Editing a minibinder against a TetR-family regulator

The site posed a problem of mixed chemistry. Its helices carried aspartates, lysines and nonpolar side chains close together, so a binder had to cover greasy surface without burying charges unpaired. The target was a putative TetR-family transcriptional regulator from Carnobacteriaceae, possibly one domain of it.

Target sequence: MARKKTILKSQILETAYQVVKTEGFEGFTARNIAKKMDCSTQPIYLEFKNMDDLKQELVVKIKNYIDETIYTKERTEDPLLNMCLNYVYFAKEEPVFFKALFFESQLDTDQMHDISLDKMIEVFKQNEGTKDLSKAEKMKLFKNIWITVHGTAVLIAQGFLKFHEKDVTDYINQVLVQHVPNYTA

Starting minibinder, 88 residues: SDAERFTPEEAEELLDQLADISSSRFRTLVLFMADDDDLDDYLRQLRDLEEDDDATDDDRRRLQRRIARRLLGDDDDALQAARDFKNF

Co-folded model of the target and the binder:
Amino acid sequence: MARKKTILKSQILETAYQVVKTEGFEGFTARNIAKKMDCSTQPIYLEFKNMDDLKQELVVKIKNYIDETIYTKERTEDPLLNMCLNYVYFAKEEPVFFKALFFESQLDTDQMHDISLDKMIEVFKQNEGTKDLSKAEKMKLFKNIWITVHGTAVLIAQGFLKFHEKDVTDYINQVLVQHVPNYTA
Amino acid sequence: SDAERFTPEEAEELLDQLADISSSRFRTLVLFMADDDDLDDYLRQLRDLEEDDDATDDDRRRLQRRIARRLLGDDDDALQAARDFKNF
Repeated sequence: MARKKTILKSQILETAYQVVKTEGFEGFTARNIAKKMDCSTQPIYLEFKNMDDLKQELVVKIKNYIDETIYTKERTEDPLLNMCLNYVYFAKEEPVFFKALFFESQLDTDQMHDISLDKMIEVFKQNEGTKDLSKAEKMKLFKNIWITVHGTAVLIAQGFLKFHEKDVTDYINQVLVQHVPNYTA
Repeated sequence: SDAERFTPEEAEELLDQLADISSSRFRTLVLFMADDDDLDDYLRQLRDLEEDDDATDDDRRRLQRRIARRLLGDDDDALQAARDFKNF
């Protein structure tokens, strides 16, 4: 009795995801993914119309990972500080993945900005210093925080900024004190 | 608020610009801007259009413009927030 190897859509997605995390989007090819799965490229194209189709579903998987890792992980009792620190630690701990997302231009950068906006607005609604800000004021606050935090993460991922946990925390606290009404570090 | 004041012409131009953004970006604008009472209805309209294989890009732009007008009205704060969203 011969047993056929069954390749599931979820296995293809997981393998593609691990390739992007470790090799960036340069490794994102049907050939490389199939090689890592010890199969031909045929199972990939049975499940996905083309590599763009796979990438669109991969983007969903990446967004879910970012949500869990950046926006859920609790490092302190301050949710806003947590999101900023988690973002910077993502760049520090997974610089290849961070660079793939932001430097290789394979994802729509609007998608990453938009998920950050959604999550930060949720925190603003819960915070006494920000909950009563107007929509324009909340948007301005988001832009200032995001630019600073994203810029810090980029410098860390590129190796231009030496990362010590206390220094980053102190810096982010100073940024939040400067921009968030009535913020205490 | 110190929201920028908009002329009627500037507001209409912004609505045209918002009609042209991607459906993904527009969904995020709705999540940011909509009142809780209206949110589910806007999201349903957007989802129904996305799932309509016969829908054209003109259909999408028309729906987005109509929703954007409802979101922003004549409110300078809302108009400023939406412009900052689009430009960022």

All structures and outcomes here were computed, and none was measured at the bench. Each design was made from the baseline, the best sequence up to that point, and every edit was on the binder.

Met33→Val, in helix 2, was computed to be favorable. Methionine had rested against target Lys135, and valine kept that contact while adding a backbone hydrogen bond to it. Nearby, binder Leu31 gained a backbone hydrogen bond to target Lys125, and binder Phe32 traded target Lys135 for Phe124 and Lys138. Binder Arg25 and Thr28 lost contacts with target Asp114. The shorter side chain may have let this end of the helix settle closer. Val33 entered the baseline.

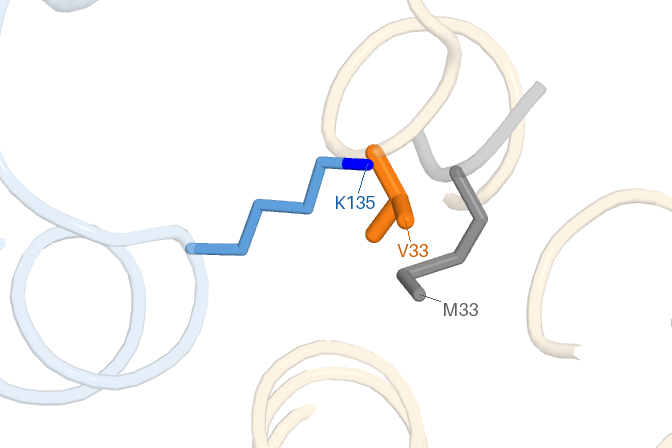
Met33→Val beside target Lys135, with the old side chain in gray, the new one in orange and the target in blue. In every panel, a dashed line is a polar contact in that particular model; a bond that most other predictions lack is treated as absent in the text.

Ala78→Gly + Phe85→Leu, both in helix 5, came out as strongly unfavorable, with no reliable placement on the target. Ala78 had only grazed target Lys135, while Phe85 had lain against target Met139. Glycine can loosen a helix and leucine offers less surface than an aromatic ring, so either edit could have been responsible.

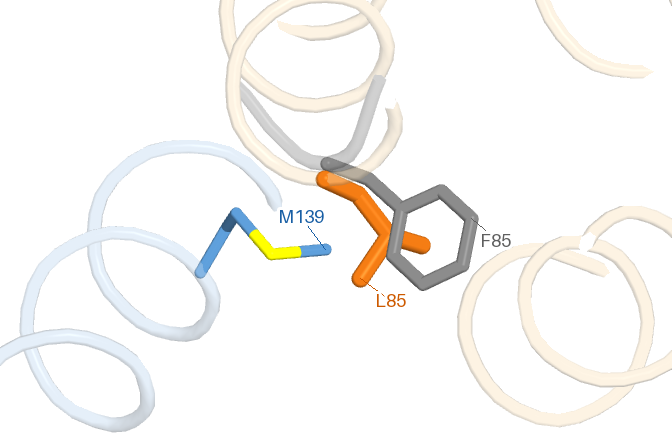
Phe85→Leu with target Met139, the variant overlaid on the baseline pose.

For Ser22→Arg + Asp77→Gln, the computed effect was also very unfavorable, and no clear binding mode remained. Ser22, in a loop, had touched target Asp110. Asp77, in helix 5, had hydrogen bonded to target Ser134 and to the backbone of Lys135 and Ala136. A short carboxylate suits exposed backbone amides at the start of a helix, and the longer, neutral glutamine may have fitted poorly, although the arginine could not be excluded as the cause.

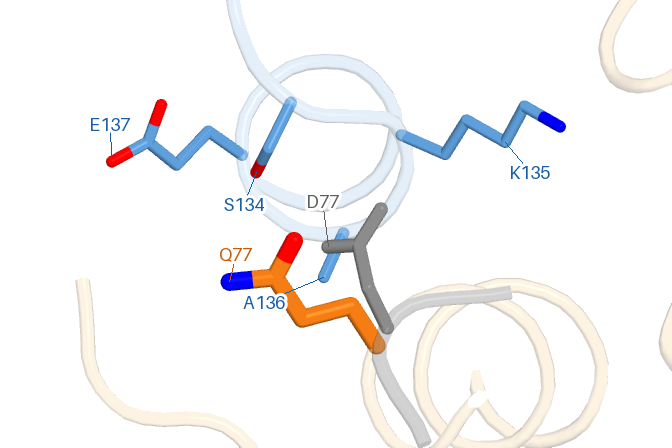
Asp77→Gln overlaid on the baseline pose, with target Ser134, Lys135, Ala136 and Glu137.

Arg27→Ala + Ala81→Val was computed to be highly unfavorable, leaving the binder's position uncertain. Arg27, in helix 2, had made only glancing contact with target Asp118. Ala81, in helix 5, had sat against target Lys135, where a branched valine might have been crowded. This design could not separate the two effects.

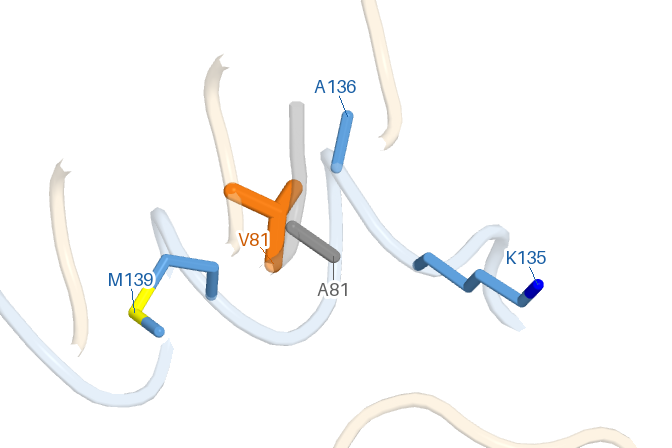
Ala81→Val with target Lys135, Ala136 and Met139.

Arg27→Ala alone was strongly unfavorable in the prediction, again without a dependable pose. It was therefore enough to account for the previous loss, and the effect of Val81 stayed unknown. The faint contact with target Asp118 did not explain so large a change. Arginine may have supplied longer-range attraction to the target's aspartates or supported the binder's own fold.

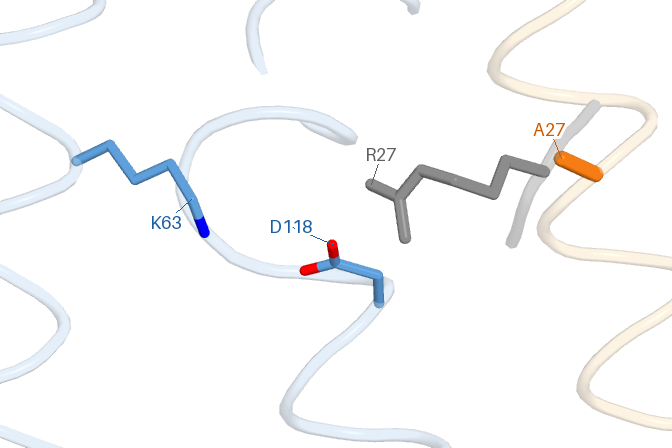
Arg27→Ala with target Lys63 and Asp118.

Phe32→Leu + Leu49→Ala gave a favorable computed result. From helix 2, Phe32 had reached target Ile121, Phe124, Lys138, Met139 and Phe142, whereas leucine kept only Ile121 and Met139. Position 49, in helix 3, had no stable target contact before or after. Binder Arg25 regained its salt bridge to target Asp114, and binder Thr28 settled onto target Asp114 and Leu117, although the binder lost the Val33 hydrogen bond and some Asp77 packing. A smaller residue at 32 plausibly let helix 2 lie more evenly. Both edits were carried forward.

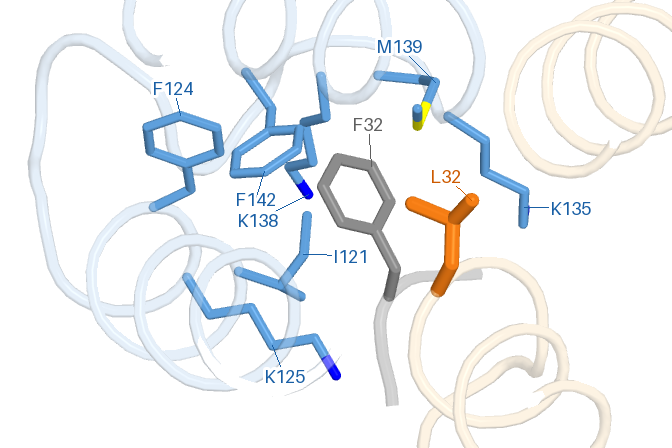
Phe32→Leu among target residues including Ile121, Phe124, Lys138, Met139 and Phe142.

Ala78→Val + Ala81→Arg was computed to be very unfavorable, and the binder could not be placed with confidence. Ala78 had brushed target Lys135, and Ala81 had fitted against target Lys135 and Ala136. Both edits added bulk where helix 5 approached the target, and arginine also brought positive charge toward a lysine. Crowding or repulsion could have followed.

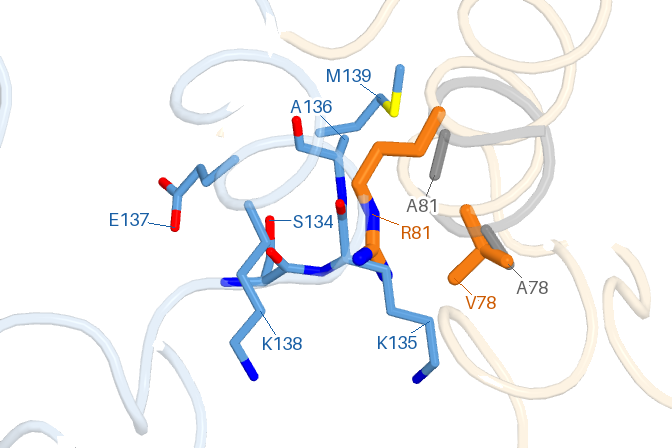
Ala78→Val + Ala81→Arg overlaid on the baseline pose, with target Ser134 through Met139.

Leu32→Phe, which restored the ring while keeping Ala49, was computed to be unfavorable. Phenylalanine retained target Ile121 and Met139 and added Lys135 and Lys138. However, binder Asp36 lost its salt bridge to target Lys125, and binder Phe88 lost contact with target Met139. This isolated a preference for leucine at 32 and suggested that the ring gained local contacts at the expense of the fit elsewhere.

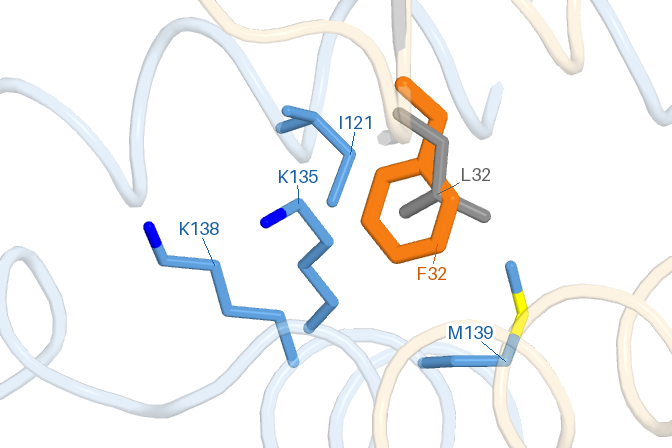
Leu32→Phe with target Ile121, Lys135, Lys138 and Met139.

The prediction for Arg25→Met + Asp35→Tyr was strongly unfavorable. Arg25, in helix 2, had lain against target Asp110 and paired with Asp114, while Asp35, in a loop, had paired with target Lys135. Methionine held no lasting contact, and tyrosine hardly reached the lysine. The binder shifted, and its Asp77 lost hydrogen bonds to target Ser134 and Lys135. The salt bridges had probably helped to position it, though their separate contributions were unresolved.

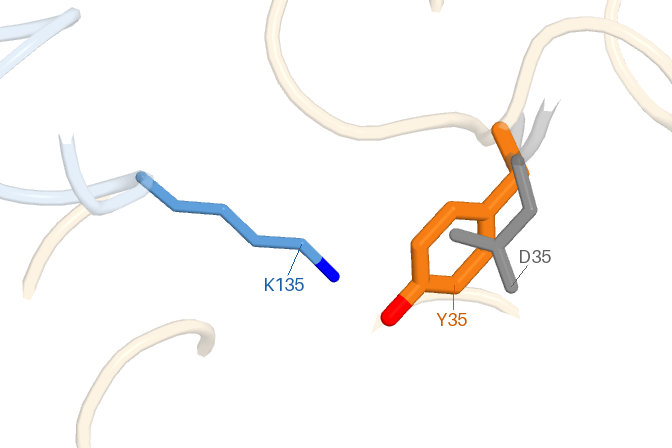
Asp35→Tyr beside target Lys135.

Ser1→Arg, at the binder's amino terminus, was computed to be about neutral. Serine had touched target Glu137 and formed a backbone hydrogen bond with it. Arginine made no persistent contact despite its complementary charge, which suggested that this terminal interaction mattered little. The baseline kept serine.

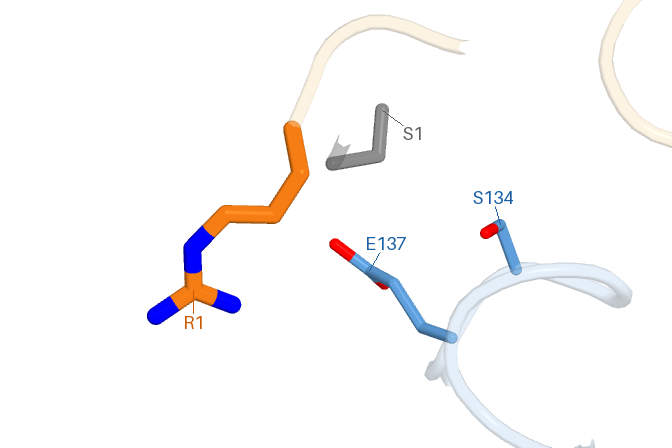
Ser1→Arg with target Ser134 and Glu137.

Val33→Leu + Asp36→Asn had an unfavorable computed effect. Leucine still rested on target Lys135. In helix 3, however, asparagine gave up the salt bridge to target Lys125 and only skimmed that lysine and Lys131. Binder Ser24 and Arg25 gained hydrogen bonds to target Asp114, while binder Asp77 lost its bond to target Ser134. The missing charge was a plausible cause, but so was extra length at 33, where valine had already outperformed methionine.

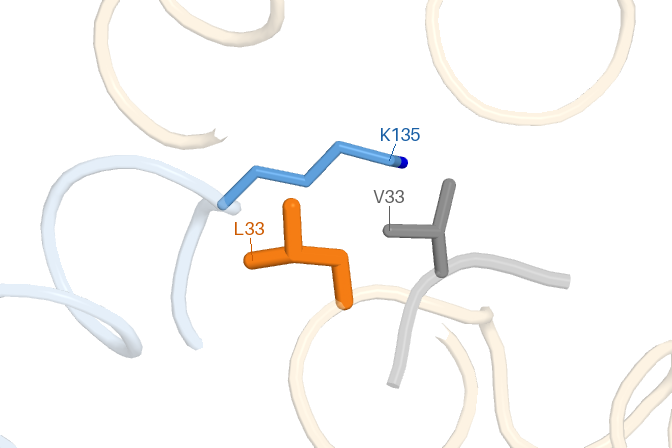
Val33→Leu beside target Lys135.

Ala81→Tyr was computed to be highly unfavorable and yielded no trustworthy pose. The alanine methyl had been tucked against target Lys135 and Ala136, apparently with no room for an aromatic ring. This single edit showed that the position itself was sensitive, consistent with the valine and arginine designs, although those had carried other edits.

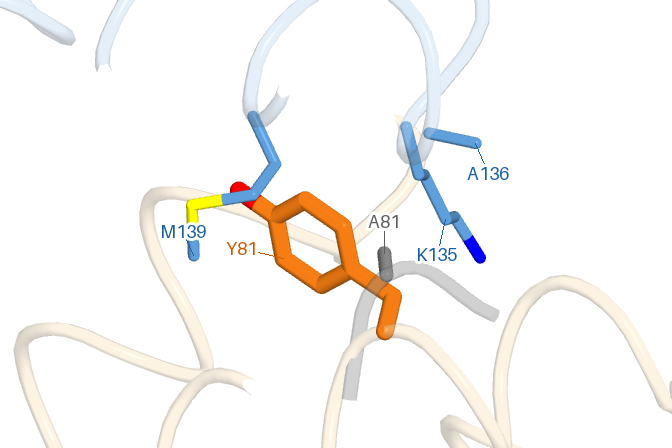
Ala81→Tyr with target Lys135, Ala136 and Met139.

Leu31→Arg + Leu39→Gln was computed to be favorable. Leu31, in helix 2, had made only marginal contact with target Asp118, Ile121 and Lys125. Arginine lay against Asp118 and formed a salt bridge with it. Position 39, in helix 3, went from no stable contact to a light touch on target Lys125. The new charge pair seemed the likelier explanation, but neither edit was tested alone. Both joined the baseline.

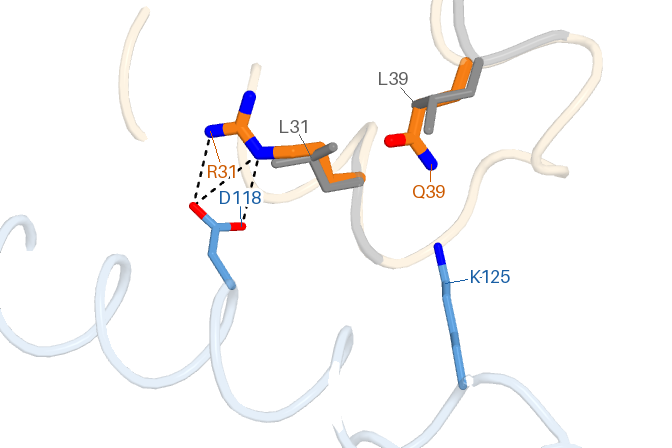
Leu31→Arg + Leu39→Gln with target Asp118 and Lys125.

With Thr28→Arg + Leu32→Phe, the computed change was strongly unfavorable. Thr28 had fitted against target Asp114 and Leu117. Arginine touched Asp114 and Asp118 but came close to the like charge of target Lys63, while phenylalanine again added contact with target Lys135. Binder Arg25 gained a salt bridge to target Asp110, yet binder Asp35 and Asp36 both lost theirs. Repulsion may have compounded the cost already seen for Phe32.

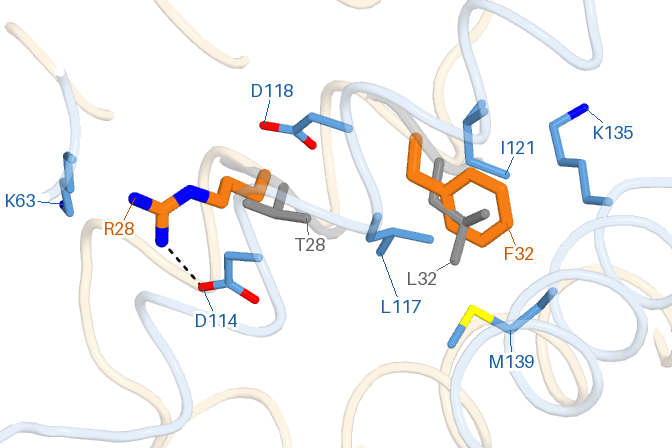
Thr28→Arg + Leu32→Phe with target residues including Lys63, Asp114, Asp118, Ile121 and Met139.

Arg25→Lys + Phe85→Tyr was computed to be unfavorable. Lysine kept the positive charge but left target Asp110 and Asp114 for His113. Phe85 had covered target Asp114, Leu117 and Met139, whereas tyrosine scarcely met Met139. The pose moved, with binder Arg27 now pairing with target Asp114 and binder Leu32 leaving target Met139. Lysine may have lacked arginine's reach, or the tyrosine hydroxyl may have been hard to bury.

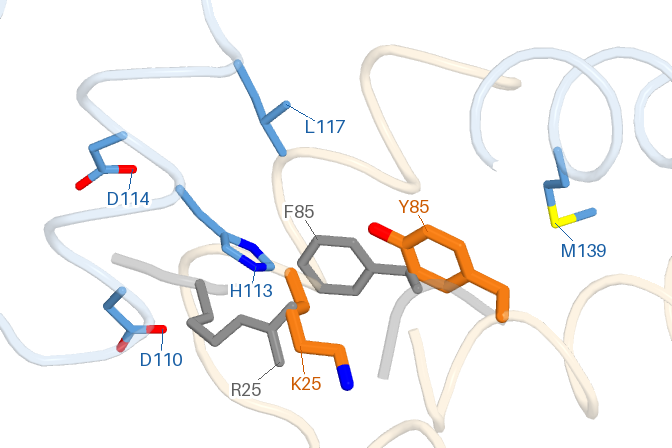
Arg25→Lys + Phe85→Tyr with target Asp110, His113, Asp114, Leu117 and Met139.

The best design overall carried Leu31→Arg + Phe32→Leu + Met33→Val + Leu39→Gln + Leu49→Ala. It was computed to be far more favorable than the start, with a confidently predicted interface.

Final sequence: SDAERFTPEEAEELLDQLADISSSRFRTLVRLVADDDDQDDYLRQLRDAEEDDDATDDDRRRLQRRIARRLLGDDDDALQAARDFKNF

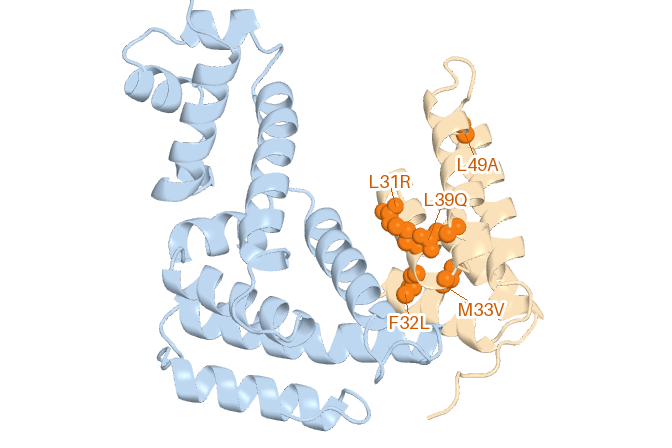
The final complex, with the target in pale blue, the binder in pale orange and side chains that differ from the start as orange spheres.

The predictions favored a nonpolar center flanked by matched charges. On binder helix 2, that meant arginines at 25 and 31 facing target Asp114 and Asp118, a compact Thr28, leucine at 32 against target Ile121 and Met139, and valine at 33. Arg27 was needed too, for reasons its contacts did not reveal. Binder Asp35 and Asp36 complemented target Lys135 and Lys125, although the evidence for these and for Arg25 and Arg31 came from paired edits.

On binder helix 5, the predictions favored keeping Asp77 for its hydrogen bonds, a small Ala81, and Phe85 against target Leu117 and Met139. Binder Phe88, never edited, covered target Met139, Phe142, Lys143, Trp146 and Ile147. The clearest things to avoid were an aromatic ring at binder position 32 or 81 and the loss of Arg27. Designs that neutralized salt-bridging side chains or brought positive charge near target Lys63 were also disfavored.